The target is a helix-turn-helix domain-containing protein from Levilactobacillus.

Target sequence: MELAEIIGENLRVLMAVKQVTVSKVHQETNISRSTLATIKSGEFKMIQTRILETLANYFEVTVSQLVTPFKEEK

Starting nanobody, numbered sequentially along the chain: QVQLVESGGGLVQAGGSLKVSCAASGRLFSYYSMAWFRQAPGKEREFVSGITDDGSTDYADSVKGRFTISRDNTKNTVSLQMDSLKPEDTAVYYCAAIFLATTPLTRAGKYDYWGQGTQVTVSS

Here is the predicted structure of the unmutated complex.
């Protein structure tokens, strides 16, 4: 899985777990809705480290957790 | 998304034992930190015990040495074994969950998911 796909999937998981929409994340972080949609899709070539840090802080996770795939337990 | 259902509450005499369990439904249970809170009538909800996603445990001073929290990630459950019960332990016990918590487990306001509670009553 490519890094962009991992970040996109993890963002989708975190949004579902925290029960927040793109609009809510936009309101709380000031990241534009279009940027959030692009990241959420996993179809991007570049992402600013500032955006990764902002998302990590908002979801109360580490940047490492954002870039590491979540795995189901055995 | 996770749904939490507590069970195992009941009436027990002081000095007795009781085990309450919390069943979680949903994906990625092993990534949640889990906690038990309790609320007696007329009192604020208070932290009882917590267990992190990696298995580290914490206990309120009032229950340390008497209560044991455990988790089973294959059955998606967290349990609280309560020994040497006192009338002061009488309360509704609530299971709570938070995804990948980086904050102390003791803060009720940080938890995203809550069960409906199970009543534990300890008679004199």
């Amino acid at each position: 899985m490519e890094l962009a796909e991992i970040i996109g999937e993890n963002l989708r998981v975190l949004m579902a777990v925290k029960q927040v929409t793109v609009s809510k994340v936009h309101q709380e972080t000031n990241i534009s809705r279009s940027t959030l949609a692009t990241i959420k899709s996993g179809e991007f070539k570049m992402i600013q480290t500032r955006i990764l840090e902002t998302l990590a802080n908002y979801f109360e996770v580490t940047v490492s957790q954002l870039v590491t795939p979540f795995k189901e337990e055995k | 998304q996770v749904q939490l259902v507590e069970s195992g509450g009941g009436l027990v005499q002081a000095g007795g034992s009781l085990k309450v369990s919390c069943a979680a439904s949903g994906r990625l249970f092993s990534y949640y930190s889990m906690a038990w809170f309790r609320q007696a009538p007329g009192k604020e909800r208070e932290f009882v015990s917590g267990i992190t996603d990696d298995g580290s445990t914490d206990y309120a001073d009032s229950v340390k040495g008497r209560f044991t929290i455990s988790r089973d990630n294959t059955k998606n459950t967290v349990s609280l074994q309560m020994d040497s019960l006192k009338p002061e332990d009488t309360a509704v016990y609530y299971c709570a969950a938070i995804f990948l918590a980086t904050t102390p487990l003791t803060r009720a306001g940080k938890y995203d998911y809550w069960g409906q509670g199970t009543q534990v009553t300890v008679s004199s």

All structures and binding outcomes here are computed predictions, not measurements.

The first variant was F99I, in the nanobody's CDR3, where the ring lay against target L14, V17 and F70. It was predicted to bind far more weakly, and no reliable pose emerged. In this background, the smaller isoleucine may have left that hydrophobic patch underfilled.

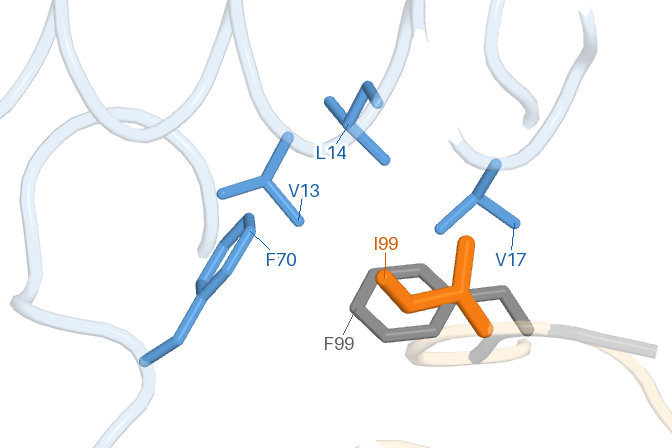
F99I beside target V13, L14, V17 and F70, with the old side chain gray, the new one orange and target residues blue. In every panel, a dashed line is a polar contact in that particular model; the text follows the consensus of the predictions, so the two can differ.

L28T+Y31K changed CDR1. L28 had contacted target F70 and E72, while Y31 rested on F70 and hydrogen-bonded to the K71 backbone. The modelled interaction got much weaker, with no dependable placement. Both swaps reduced the greasy surface facing F70, so either could have been responsible.

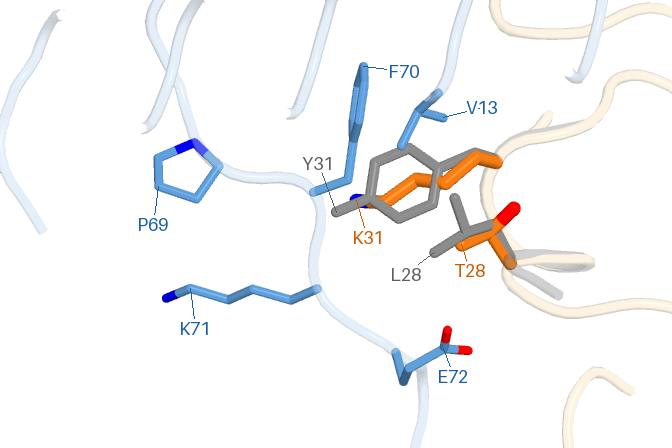
L28T+Y31K overlaid on the incumbent's pose, near target V13, F70, K71 and E72.

Y113V replaced a CDR3 tyrosine that hydrogen-bonded to the backbone of target V17. Predicted binding stayed about level, and the starting design remained the incumbent. Valine made no lasting contact, but the binder's Q1 took over the backbone bond and reached target Q19, perhaps compensating.

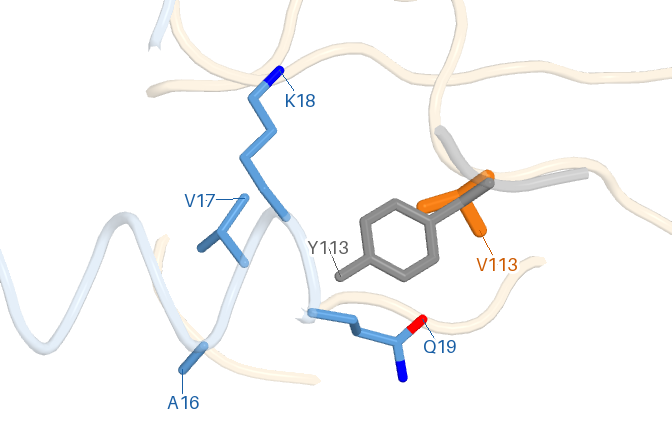
Y113V with target A16, V17, K18 and Q19.

Y31S+D112Y replaced the CDR1 tyrosine on target F70 and K71, along with a CDR3 aspartate salt-bridged to target K18. The result was a large predicted loss and an uncertain pose. Giving up the ring, the charge pair or both could explain it.

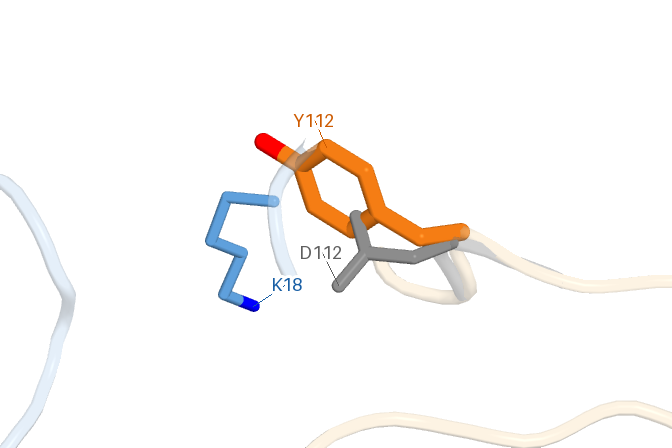
D112Y overlaid on the incumbent's pose, beside target K18.

Y32R+Y113S altered a CDR1 tyrosine that grazed target V17 and the tyrosine bonded to that residue's backbone. The pair badly underperformed in silico and could not be placed reliably. Since Y113 had tolerated valine, arginine near a hydrophobic patch is a suspect, though serine cannot be cleared.

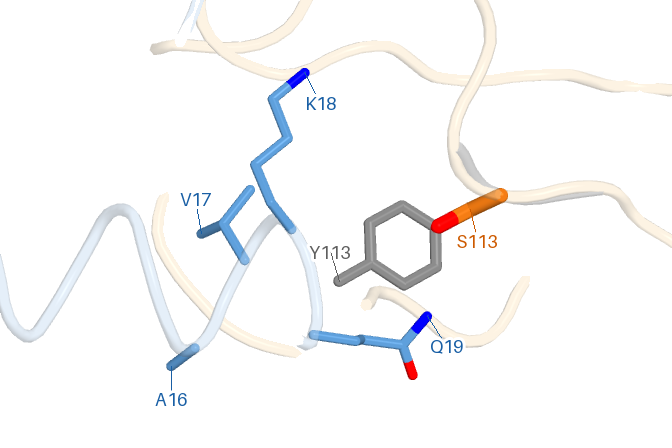
Y113S overlaid on the incumbent's pose, with target A16 through Q19.

S30Y+Y31D changed a CDR1 serine that brushed target K71 and its neighbor on F70 and K71. This was expected to hurt considerably, and the pose was again unresolved. Added bulk at 30 or a charge near F70 may have fitted poorly.

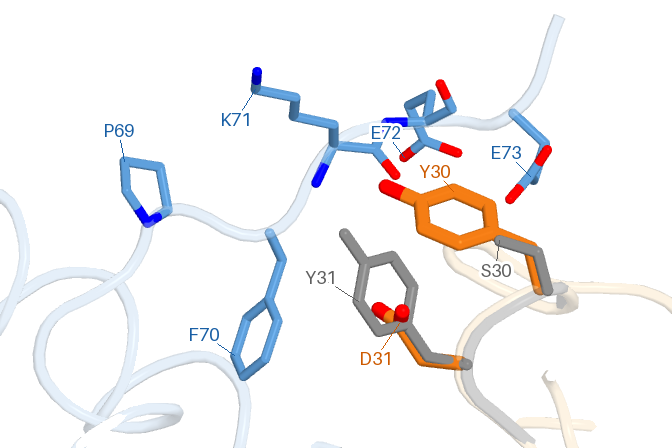
S30Y+Y31D overlaid on the incumbent's pose, along target P69 through E73.

Y31N+A101T replaced the same tyrosine and a CDR3 alanine with no regular target contact. This variant was predicted to bind more tightly and became the incumbent. N31 kept the K71 backbone bond and lay against that lysine, while T101 only skimmed target E60. Binder D53 gained a salt bridge to K71, and T102 a backbone-to-backbone bond with E60, although R27 and L28 let go of target E72. The loops seem to have settled differently, but neither swap can be credited alone.

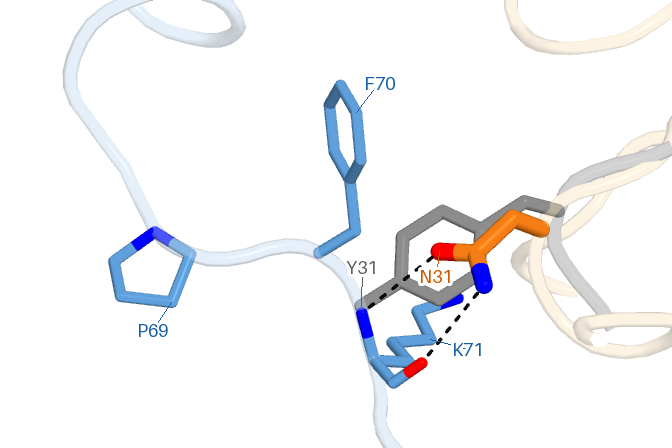
Y31N next to target P69, F70 and K71.

D112P removed the aspartate paired with target K18. The modelled interaction became far weaker, leaving no trustworthy pose. Proline cannot form that salt bridge and also constrains the backbone, so both charge and loop shape may have suffered.

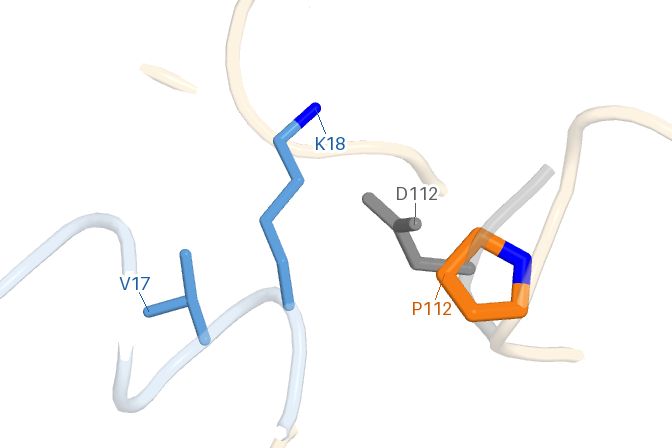
D112P with target V17 and K18.

N31V+D54N changed the asparagine bonded to target K71 and a CDR2 aspartate that lightly touched the same lysine. It underperformed the incumbent in silico. V31 only grazed K71, and N54 brushed target K74. Binder L28 regained target E72, but the D53 salt bridge and some of T102's hold on E60 disappeared. Valine's lack of a hydrogen-bonding side chain plausibly contributed.

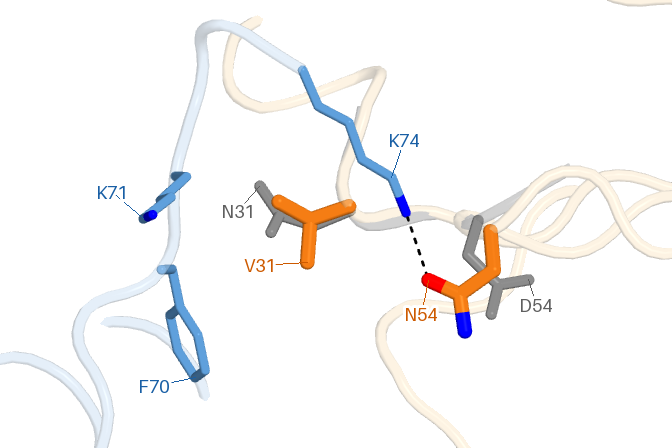
N31V+D54N near target F70, K71 and K74.

N31S shortened that asparagine with no accompanying swap. This was a predicted loss. Serine kept the K71 backbone bond but no longer nestled against the lysine. Other CDR1 residues picked up target E72 and E73, while D53 lost its salt bridge and T102 loosened on E60. Asparagine's extra reach apparently mattered beyond the hydrogen bond itself.

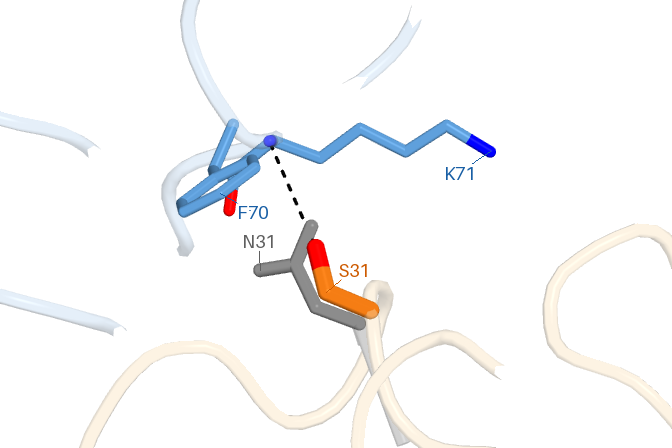
N31S beside target F70 and K71.

G26H+Y32I changed two CDR1 residues, a glycine skimming target E73 and a tyrosine now resting on V17. The variant was predicted to bind much more weakly and had no convincing pose. Losing glycine's flexibility or tyrosine's cover over V17 could have been the cause.

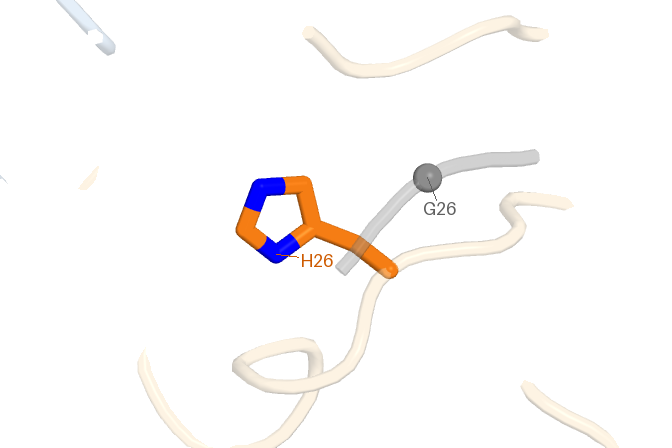
G26H, with no target residue close enough to draw.

F99I was then applied to the incumbent carrying Y31N+A101T, where the ring touched target V13, L14, V17 and F70. The modelled interaction got stronger, and the swap was kept. I99 contacted V17 and F70, binder L28 and N31 moved onto F70, and R27 regained its salt bridge to target E72, while Y32 and Y113 lost contacts with V17. A smaller side chain may have let this version of CDR1 close in. The same swap had been a large predicted loss in the starting design, so its value depended on context.

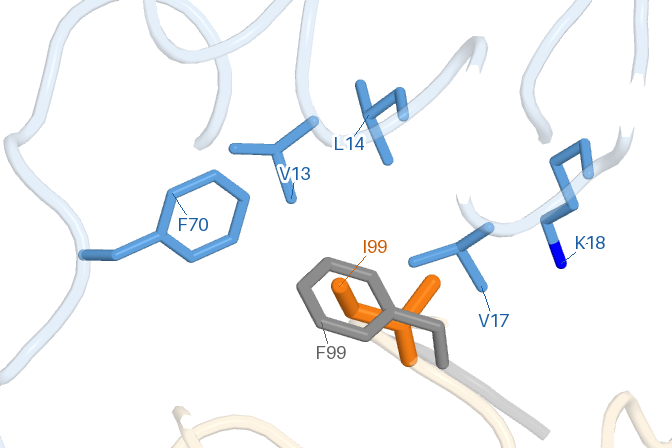
F99I among target V13, L14, V17, K18 and F70.

G109E put an acid on a CDR3 position that had no consistent target contact. Predicted binding was essentially unchanged, and the incumbent stayed. The glutamate found no partner either, which probably explains the indifference.

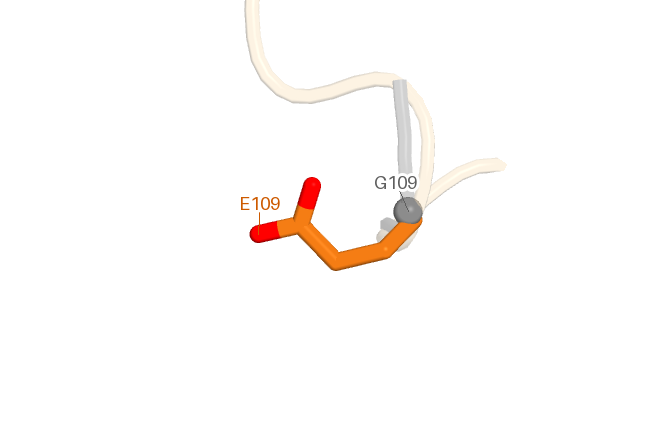
G109E, with no target residue within drawing range.

D53V+R107L replaced the CDR2 aspartate salt-bridged to target K71 and a CDR3 arginine with no stable target contact. The pair outperformed in silico and was carried forward. Neither new side chain engaged the target steadily, so the contacts do not explain the gain. The salt bridge was evidently dispensable in this combination.

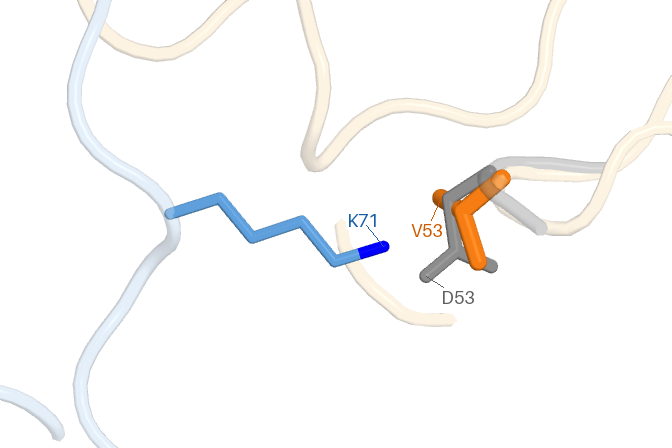
D53V beside target K71.

L28T, this time alone, replaced a leucine now lying on target V13 and F70. It was expected to hurt severely, and no credible pose remained. Threonine is shorter and partly polar, so it probably could not cover those hydrophobic side chains.

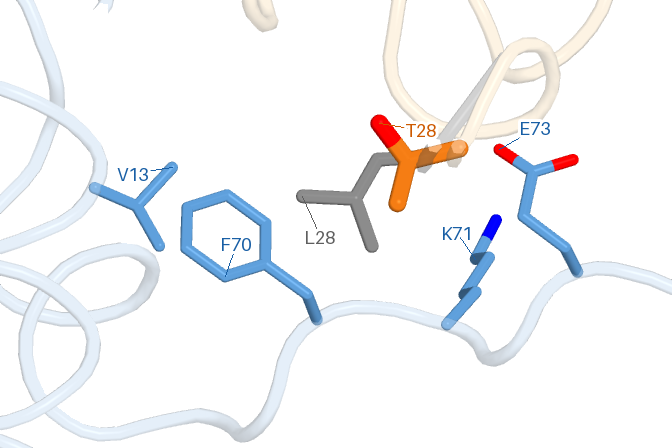
L28T overlaid on the incumbent's pose, near target V13, F70, K71 and E73.

D54S changed a CDR2 aspartate that by now had no persistent target contact. The modelled interaction weakened sharply and the placement became unreliable. Direct contacts offer no explanation, though the aspartate might have supported the loop's shape.

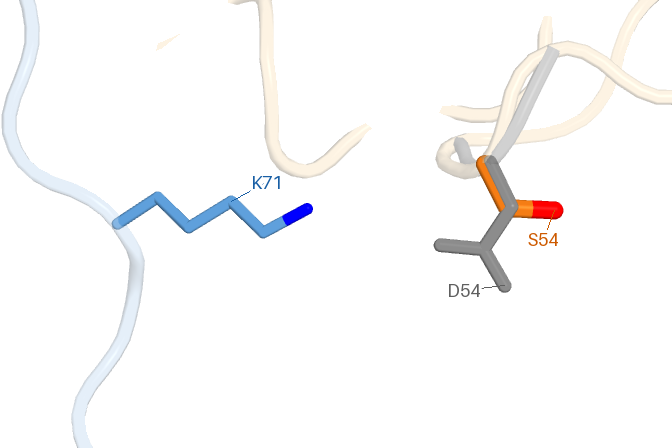
D54S overlaid on the incumbent's pose, near target K71.

L100T replaced the CDR3 leucine set against target V61, Q65 and F70. It was predicted to bind more weakly. Threonine retained only Q65, and binder T103 and K110 no longer leaned on target E60, although S30 gained a backbone bond to target E73. Leucine's longer nonpolar side chain was probably needed to reach V61 and F70.

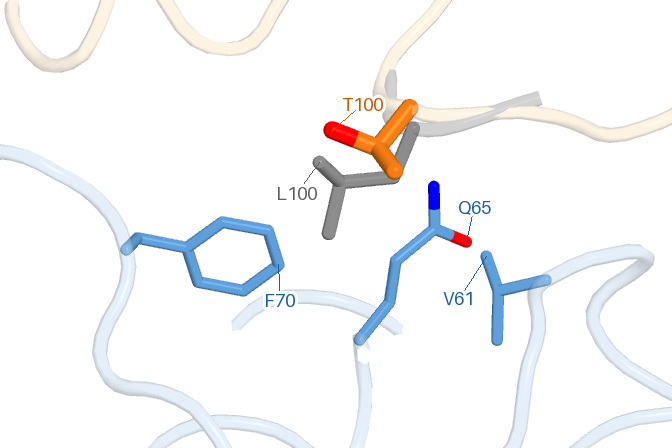
L100T with target V61, Q65 and F70.

The best design overall carried Y31N+D53V+F99I+A101T+R107L. It had a confidently modelled interface and was predicted to bind far more tightly than the start.

Final sequence: QVQLVESGGGLVQAGGSLKVSCAASGRLFSNYSMAWFRQAPGKEREFVSGITVDGSTDYADSVKGRFTISRDNTKNTVSLQMDSLKPEDTAVYYCAAIILTTTPLTLAGKYDYWGQGTQVTVSS

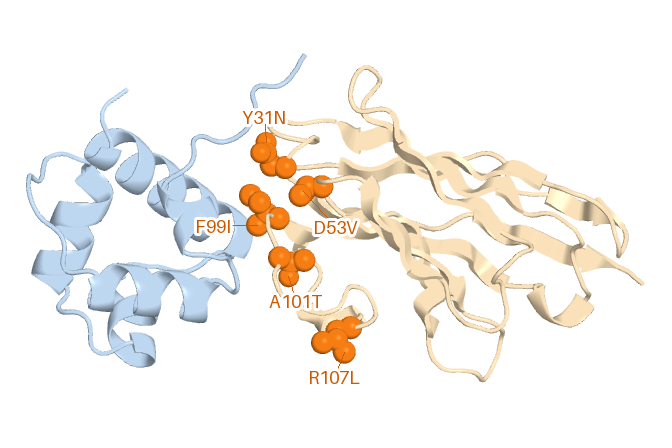
The final complex, with the target pale blue, the binder pale orange and side chains that differ from the start as orange spheres.

The predictions favor a binder that covers the target's hydrophobic surface around F70. L28 lay on V13 and F70, I99 on L14, V17 and F70, and L100 on V61, Q65 and F70. Positions 28 and 100 did better with leucine than with threonine, while isoleucine suited 99 only once Y31N+A101T was present.

Around that patch, the models favor well-placed polar groups. Asparagine at binder position 31 hydrogen-bonded to the target's K71 backbone and also touched F70. T102 bonded to the backbone of target E60, with T103 alongside and K110 supplying a salt bridge. An acid at 112 paired with target K18, and both variants that removed it were large predicted losses.

The models argue against small polar replacements for the leucines, serine at 31 or 54, and proline at 112. Variants replacing Y32 also fared badly, though always with a second swap. Positions 109 and 113 each tolerated a change, but D54S cautions against assuming that a residue without target contacts is free to vary.